The target was a bacterial polymerase nucleotidyl transferase domain-containing protein.

Target sequence: MSELRARTEAELKTILDELVNNVQPIFGESLKKVILFGSYARGDFDAESDIDVMLLVNEDEAELNKYSDTLSDLLVLIDLKYDVLIADIVQDYSKFNKFINVLPFYQHVQNEGVVIYEQ

Starting binder sequence: DEEEEVKEFEEELFKRFEKGVHRRLKHLARAFKDDDDDDDALKKFEDLFEEDPDDDDFFRRWKRYKRLFRRMFRRVLRLRERRRR

Predicted structure:
Amino acid sequence: MSELRARTEAELKTILDELVNNVQPIFGESLKKVILFGSYARGDFDAESDIDVMLLVNEDEAELNKYSDTLSDLLVLIDLKYDVLIADIVQDYSKFNKFINVLPFYQHVQNEGVVIYEQ
Amino acid sequence: DEEEEVKEFEEELFKRFEKGVHRRLKHLARAFKDDDDDDDALKKFEDLFEEDPDDDDFFRRWKRYKRLFRRMFRRVLRLRERRRR
Repeated sequence: MSELRARTEAELKTILDELVNNVQPIFGESLKKVILFGSYARGDFDAESDIDVMLLVNEDEAELNKYSDTLSDLLVLIDLKYDVLIADIVQDYSKFNKFINVLPFYQHVQNEGVVIYEQ
Repeated sequence: DEEEEVKEFEEELFKRFEKGVHRRLKHLARAFKDDDDDDDALKKFEDLFEEDPDDDDFFRRWKRYKRLFRRMFRRVLRLRERRRR
């Protein structure tokens, strides 16, 4: 039976640990923060919920584009391994800090988000 | 001018997210490329990406893309289950 289902706190931790452990080698010292947000961060998730994460990386747009295929391959493997959907956003860390006080989406991520990795 | 800079940045943010979703869909489709149903589903999903020109709310666009991506992922899971039979 192929299905999406709500994840327990322990299952979520296992998945997020694998994500962080595998994105660290991709971005190296440039990976500054990973933030869980959305329904799993708020606690109002259900069987249909994505795992929403923001990756804050201290690289500009051109450099971030270079990692796109590798990151996509990783995320597909994790998605299929655990039968989950990770909805990721990769952002230039300096731009996140520059716009945090003016972009409603960034304020939303900051207000509800749970930092799961920080350098 | 700051308002325009913020709007331009939001658009770049969404374009990167959109490209990421498209790349992941292509990788998922590659995993099931020997099934013609997978190609048709991916094409139909890509057709659903046509933008609503009136939608300038980034958060609403973000949620719409997540719903479409989830529908495609659920289809991939169903195709995986059929292969087990």

All structures and outcomes described here were computed from a structural model and have not been verified by measurement.

## Variant 1: H27F, F59I and W62F

The combined swaps H27F, F59I and W62F were predicted to improve binding over the starting design. In binder helix 1, H27 had touched target S72 and hydrogen-bonded to D73, whereas F27 lay against the nonpolar target V76. In helix 3, I59 kept target F105 but lost H108, and F62 kept target F37 and I89 but lost A87 and F105. A better hydrophobic fit may have helped, although no single swap could be credited. This variant became the running best.

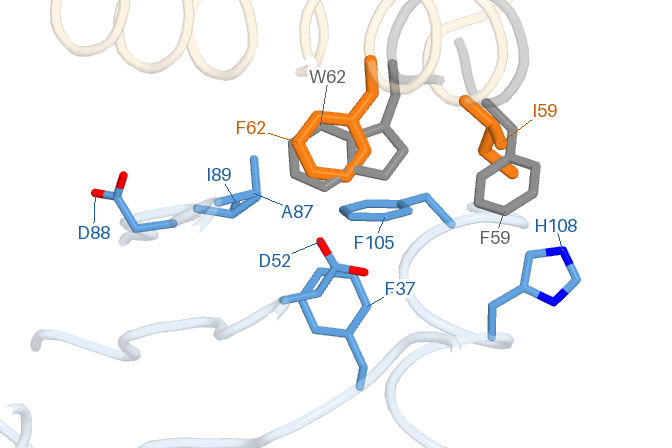
W62F and F59I near target F37, I89, F105 and H108, with old side chains gray, new ones orange and target residues blue. Only one of the repeated predictions is pictured each time, with dashes for its possible hydrogen bonds; the discussion ignores those that don't recur across predictions.

## Variant 2: F9L, G20N and F62T

With F9L, G20N and F62T, the modelled interface deteriorated, and the swaps were dropped. In helix 1, L9 retained target F99, L103 and Y106 but no longer reached Q91 or K95, while N20 gained a hydrogen bond to target S72. In helix 3, the small, polar T62 lost hold of target F37 and I89. Reduced packing may have outweighed the new bond, but the effects were not separated.

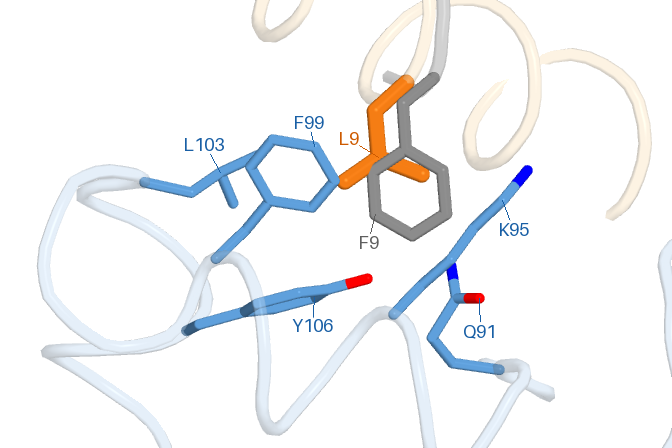
F9L beside target Q91, K95, F99, L103 and Y106.

## Variant 3: L13E and R23M

The helix 1 swaps L13E and R23M gave a large predicted loss and were not kept. L13 had rested against target I89 and Q91, and R23 had formed salt bridges with target D69 and D73. The variant could not be placed reliably on the target, so its contacts were unknown. Either burying a carboxylate or removing the charge that matched the aspartates could have been responsible.

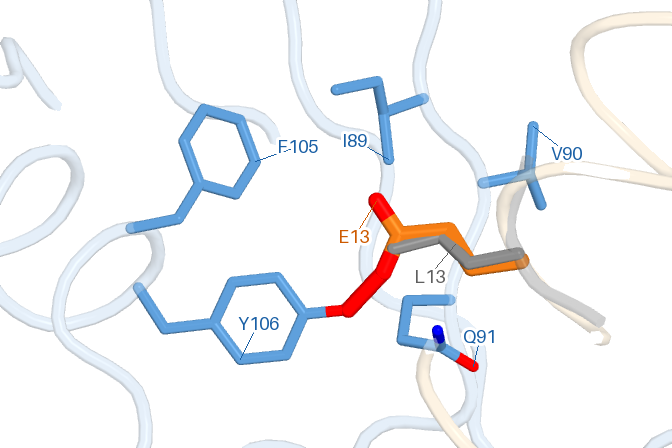
L13E with target I89, Q91, F105 and Y106.

## Variant 4: F9E

F9E, in helix 1, came out ahead in the prediction and joined the running best. Like the phenylalanine, E9 lay against target K95, F99, L103 and Y106, but it added hydrogen bonds to Q91 and Y106 and a salt bridge to K95. Glutamate probably suited this mixed site because its methylene groups preserved packing while its carboxylate found polar partners. Binder E12 also paired with target K95, although binder R16 lost its salt bridge to target E61.

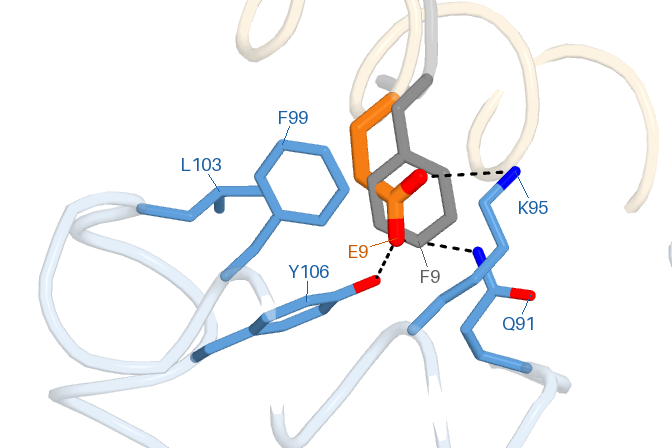
F9E among target Q91, K95, F99, L103 and Y106.

## Variant 5: V21K and E81R

The variant carrying V21K in helix 1 and E81R in helix 3 was expected to be a much weaker binder and was set aside. Neither original residue had touched the target consistently, and the variant had no dependable modelled arrangement. The contacts therefore neither explained the loss nor showed which swap caused it.

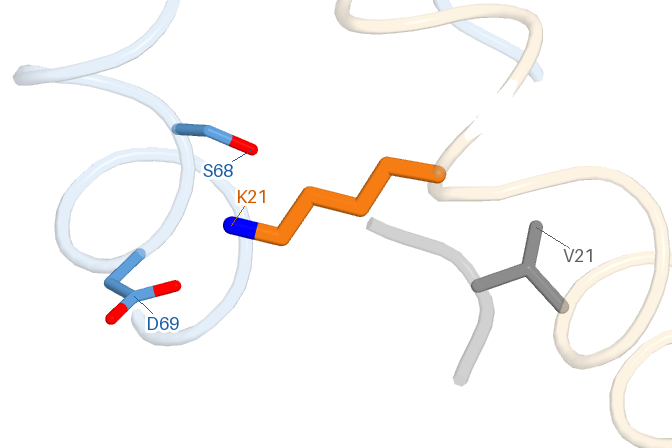
V21K near target S68 and D69, with the variant superimposed on the earlier design's pose.

## Variant 6: R16F

R16F was predicted to impair binding, so arginine stayed. From helix 1, R16 had touched target L64 and hydrogen-bonded to N65 and the backbone of V90. F16 lay against target L64, S68 and V90, but its ring could not donate those bonds. The added packing apparently did not make up for them.

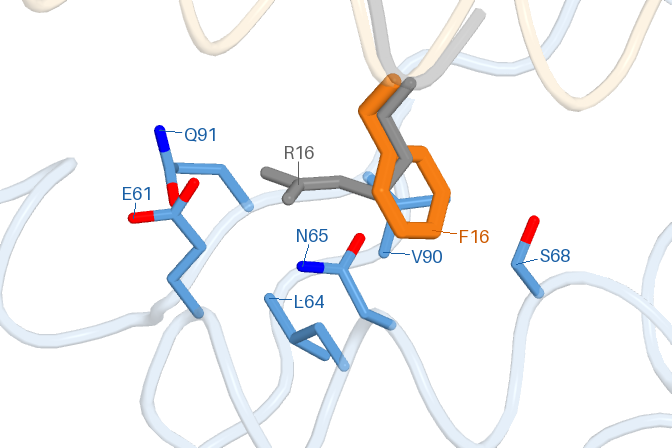
R16F beside target L64, N65, S68 and V90.

## Variant 7: G20A

G20A, in helix 1, came out behind in the prediction and was discarded. The G20 backbone had hydrogen-bonded to target S72, which A20 only grazed, and the bond from binder R16 to target N65 also disappeared. The lack of a side chain may have let the helix approach the target more closely here.

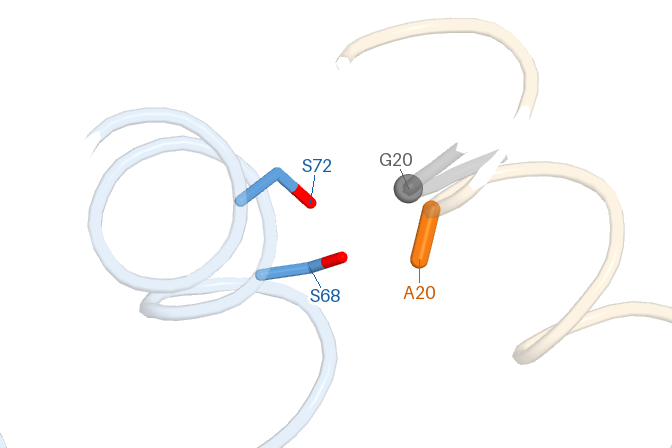
G20A opposite target S68 and S72.

## Variant 8: V6I and E81R

The modelled interface improved with V6I and E81R, and both entered the running best. In helix 1, I6 touched target V102 just as valine had. Near the end of helix 3, E81 had lacked a stable partner, whereas R81 formed a salt bridge with target E3, which binder L77 now touched too. Charge pairing was a plausible source of the gain, though V6I may have contributed. The result also cast suspicion on V21K in variant 5.

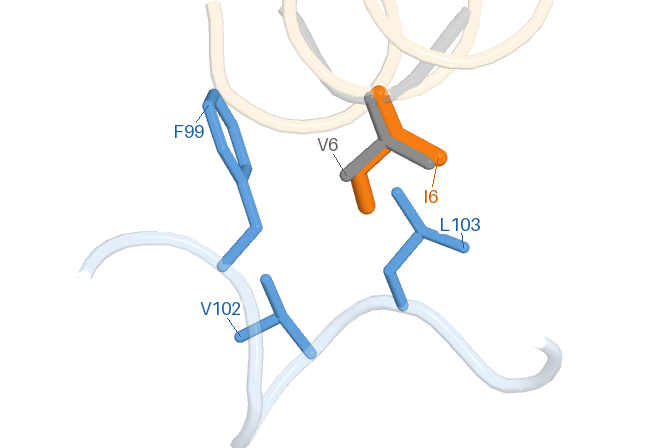
V6I near target F99, V102 and L103.

## Variant 9: F17L

A large predicted loss followed F17L in helix 1, and the running best was unchanged. F17 had spanned target A87 and I89 on a strand, while L17 reached only I89. Binder E9 also lost its packing against target Y106, and binder R16 its bond to target N65. Leucine is hydrophobic too, but it seemed too small to replace the ring in seating the helix.

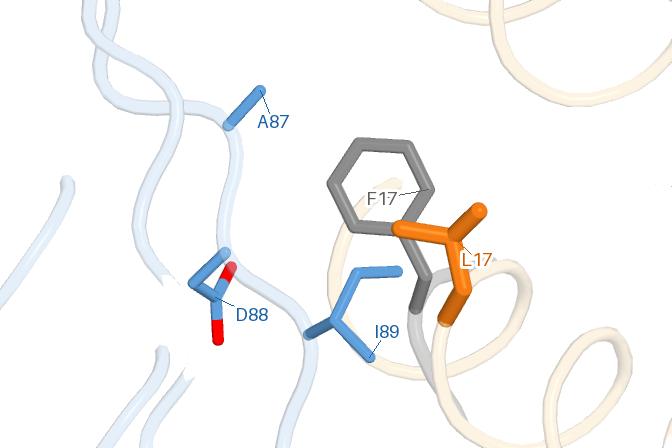
F17L against target A87, D88 and I89.

## Variant 10: R71E

The helix 3 charge reversal R71E was expected to give a weaker binder and was not retained. Neither side chain contacted the target persistently, although binder E2 lost target V102 and binder K19 lost target S68. Direct contacts did not account for the outcome. One possibility was longer-range repulsion from the acidic target surface facing this helix.

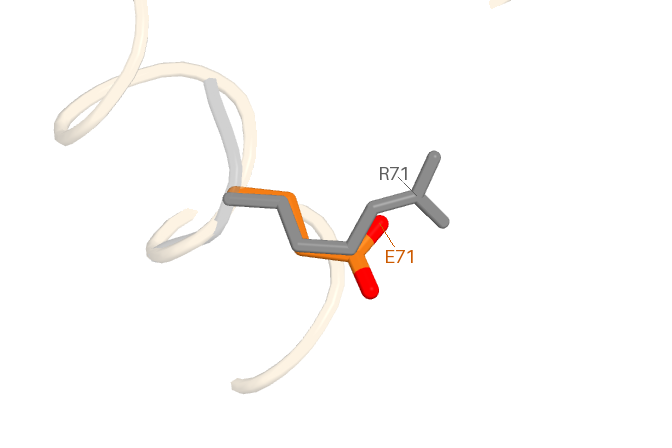
R71E, with no target residue near enough to be drawn.

## Variant 11: V21K and A31M

V21K and A31M together fell far behind in the prediction and were dropped. Neither helix 1 position had made lasting contact with the target, and no trustworthy placement emerged for the variant. The resemblance to variant 5 implicated K21, perhaps through disturbed packing within the binder, but the contacts offered no mechanism.

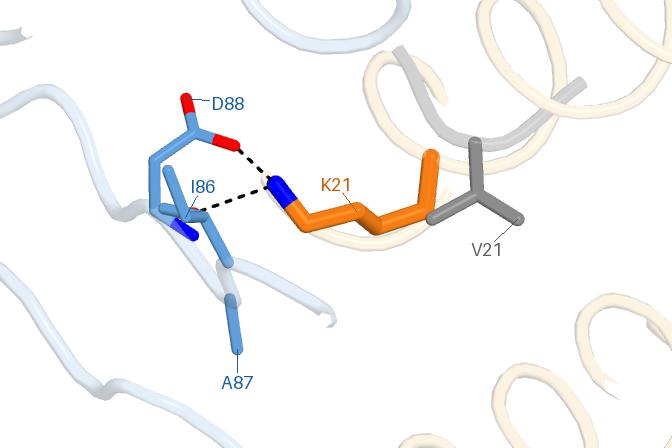
V21K with target I86, A87 and D88.

## Variant 12: F17I, R23Q and F27I

With F17I, R23Q and F27I, all in helix 1, the modelled interface deteriorated sharply, and none was kept. I17 lost target A87, as L17 had. Q23 hydrogen-bonded to target D69 but, being neutral, gave up the salt bridges to D69 and D73. I27 kept target V76 while exchanging target L77 for the polar S72 and D73. Each swap plausibly carried a cost, though their shares were unresolved.

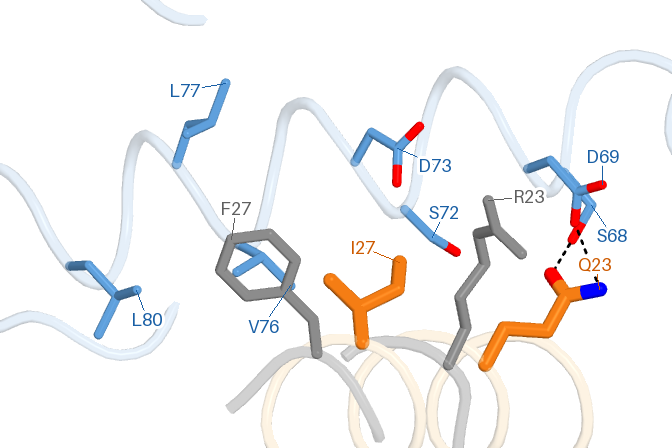
R23Q and F27I along target D69, S72, D73, V76 and L77.

## Variant 13: L13G

L13G was predicted to impair binding severely and was rejected. In the running best, this helix 1 leucine nestled among target I89, Q91, F105 and Y106, whereas glycine only brushed I89, V90 and Q91. Binder E9 also lost its hydrogen bond to target Q91. The swap probably emptied a largely hydrophobic pocket and may also have loosened the helix.

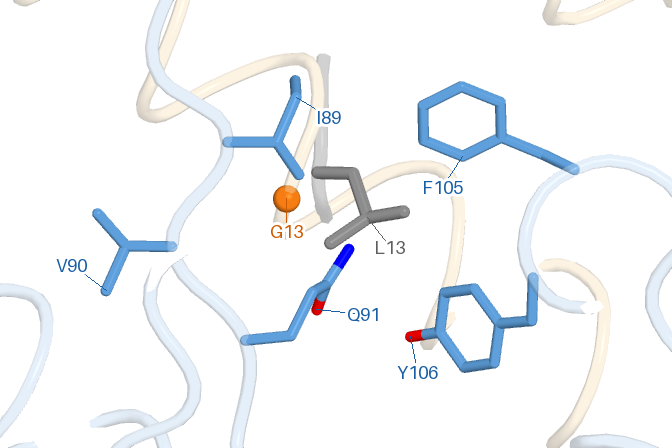
L13G among target I89, V90, Q91, F105 and Y106.

## Variant 14: L77R

The swap L77R in binder helix 3 produced a large predicted loss, so leucine remained. It had lain against target E3 and L4, whereas R77 instead formed a salt bridge with target D83. Binder R74 also lost contact with target L4. A new ion pair appeared to be a poor exchange for nonpolar cover of that target leucine.

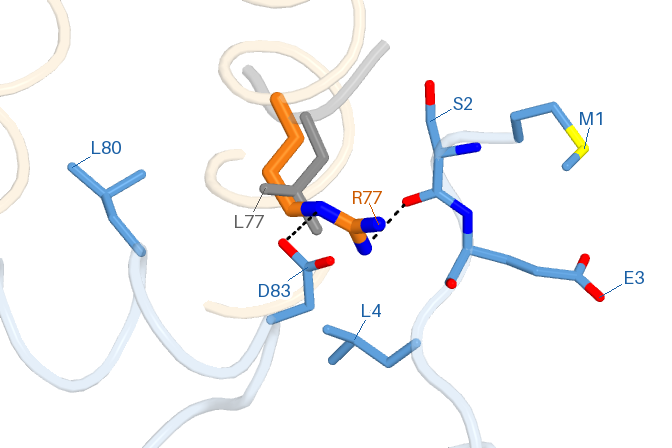
Binder L77R near target E3, L4, L80 and D83.

## Variant 15: R24Q

R24Q, in helix 1, was expected to yield a far weaker binder and was not carried forward. R24 had formed salt bridges with target D79 and D88, hydrogen-bonded to the I86 backbone, and touched S72, L75 and V76. Q24 retained only S72 and V76, and binder L13 lost target I89 and F105. Shorter and uncharged, glutamine presumably could not anchor the helix in this acidic site.

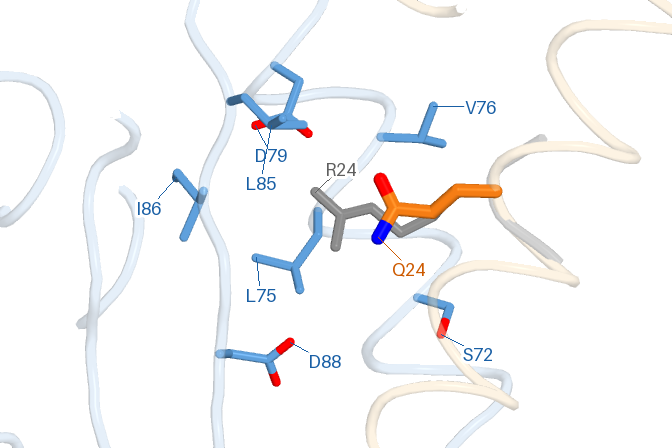
R24Q with target S72, V76, D79, I86 and D88.

## Variant 16: L13I and V21K

The helix 1 pair L13I and V21K came out far behind in the prediction and was discarded. The complex was too uncertain to show whether I13 preserved the leucine's contacts with target I89, Q91, F105 and Y106. Every variant containing V21K had behaved this way, making lysine the likelier cause and leaving the effect of isoleucine unknown.

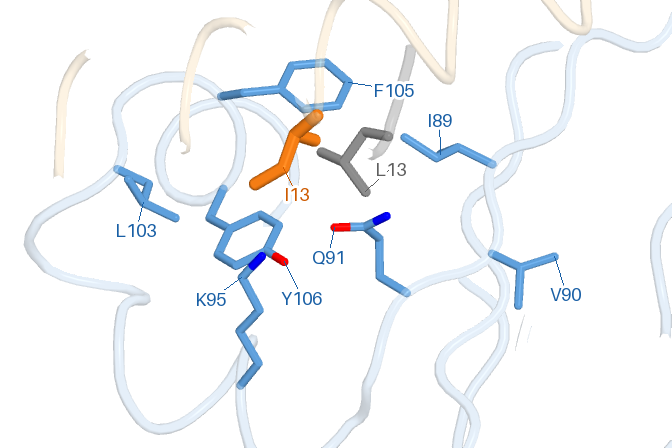
L13I beside target I89, Q91, F105 and Y106.

## Variant 17: R24Q and L77A

Combining R24Q with L77A was predicted to impair binding greatly, and the running best stood. Q24 touched only target S72, again lacking the salt bridges to D79 and D88. In helix 3, A77 lost target E3 and L4 and made only glancing contact with L80. Because R24Q alone had caused a large predicted loss, any further cost of alanine could not be judged.

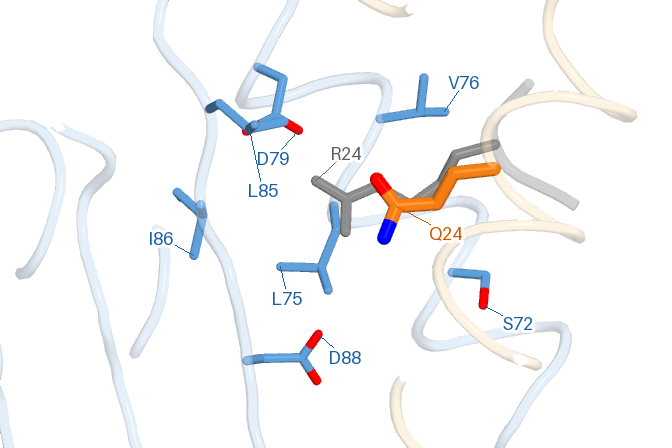
R24Q near target S72, L75, D79 and D88.

## Variant 18: F27L and I59D

F27L and I59D gave a predicted loss and were not adopted. In helix 1, L27 kept target V76 but traded target L77 for D73. In helix 3, D59 hydrogen-bonded to target H108 but left F105, and binder K66 lost its salt bridge to target D50. Reduced hydrophobic contact at either swapped position could have explained the result.

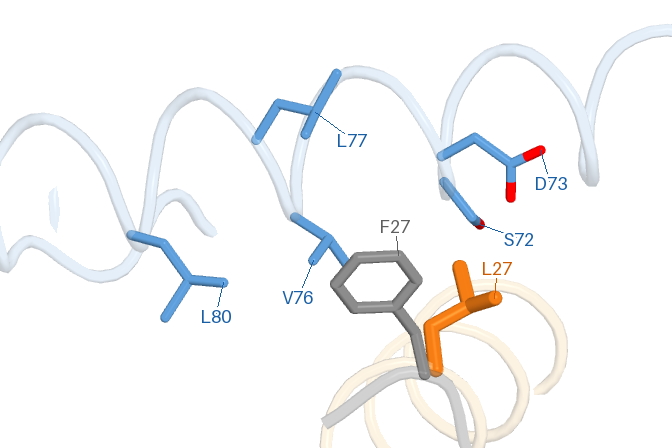
F27L beside target D73, V76, L77 and L80.

## The final design and the target's preferences

Variant 8 was the overall best. It carried V6I, F9E, H27F, F59I, W62F and E81R, had a confidently modelled interface, and was expected to be a much stronger binder than the starting design.

Final binder sequence: DEEEEIKEEEEELFKRFEKGVHRRLKFLARAFKDDDDDDDALKKFEDLFEEDPDDDDFIRRFKRYKRLFRRMFRRVLRLRRRRRR

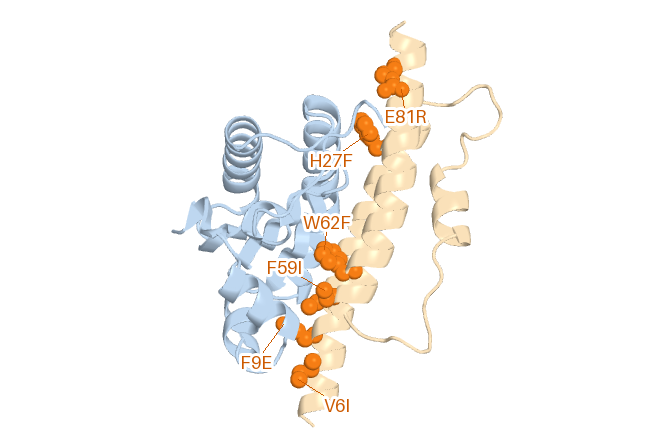
The final complex, with the target pale blue, the binder pale orange and side chains that differ from the start as orange spheres.

The predictions favored a hydrophobic center, with binder L13, F17 and F62 gathered around target I89. Position 13 appeared to need a pocket-filling side chain, and position 17 an aromatic ring. Nonpolar contact extended through binder F27 on target V76 and L77, binder I59 on target F105, and binder L77 on target L4. Positions 27, 59 and 62 were changed only in combinations, so their preferences were less certain.

Around this center, the predictions favored matched polar groups: binder R24 at target D79 and D88, binder E9 at target Q91, K95 and Y106, and binder R16 at target N65 and V90. Combined swaps also supported arginine at binder position 23, facing target D69 and D73, and at 81, facing target E3. Binder K66, R70, R74 and R80 met further acidic target residues but were never varied. Glycine was preferred at binder position 20.

The changes to avoid, according to the predictions, were shrinking binder L13 or F17, neutralizing R24, replacing R16 with a nonpolar ring, and trading the packing of binder L77 for a salt bridge. Even without stable target contacts, glutamate at binder position 71 and, by inference, lysine at 21 were disfavored.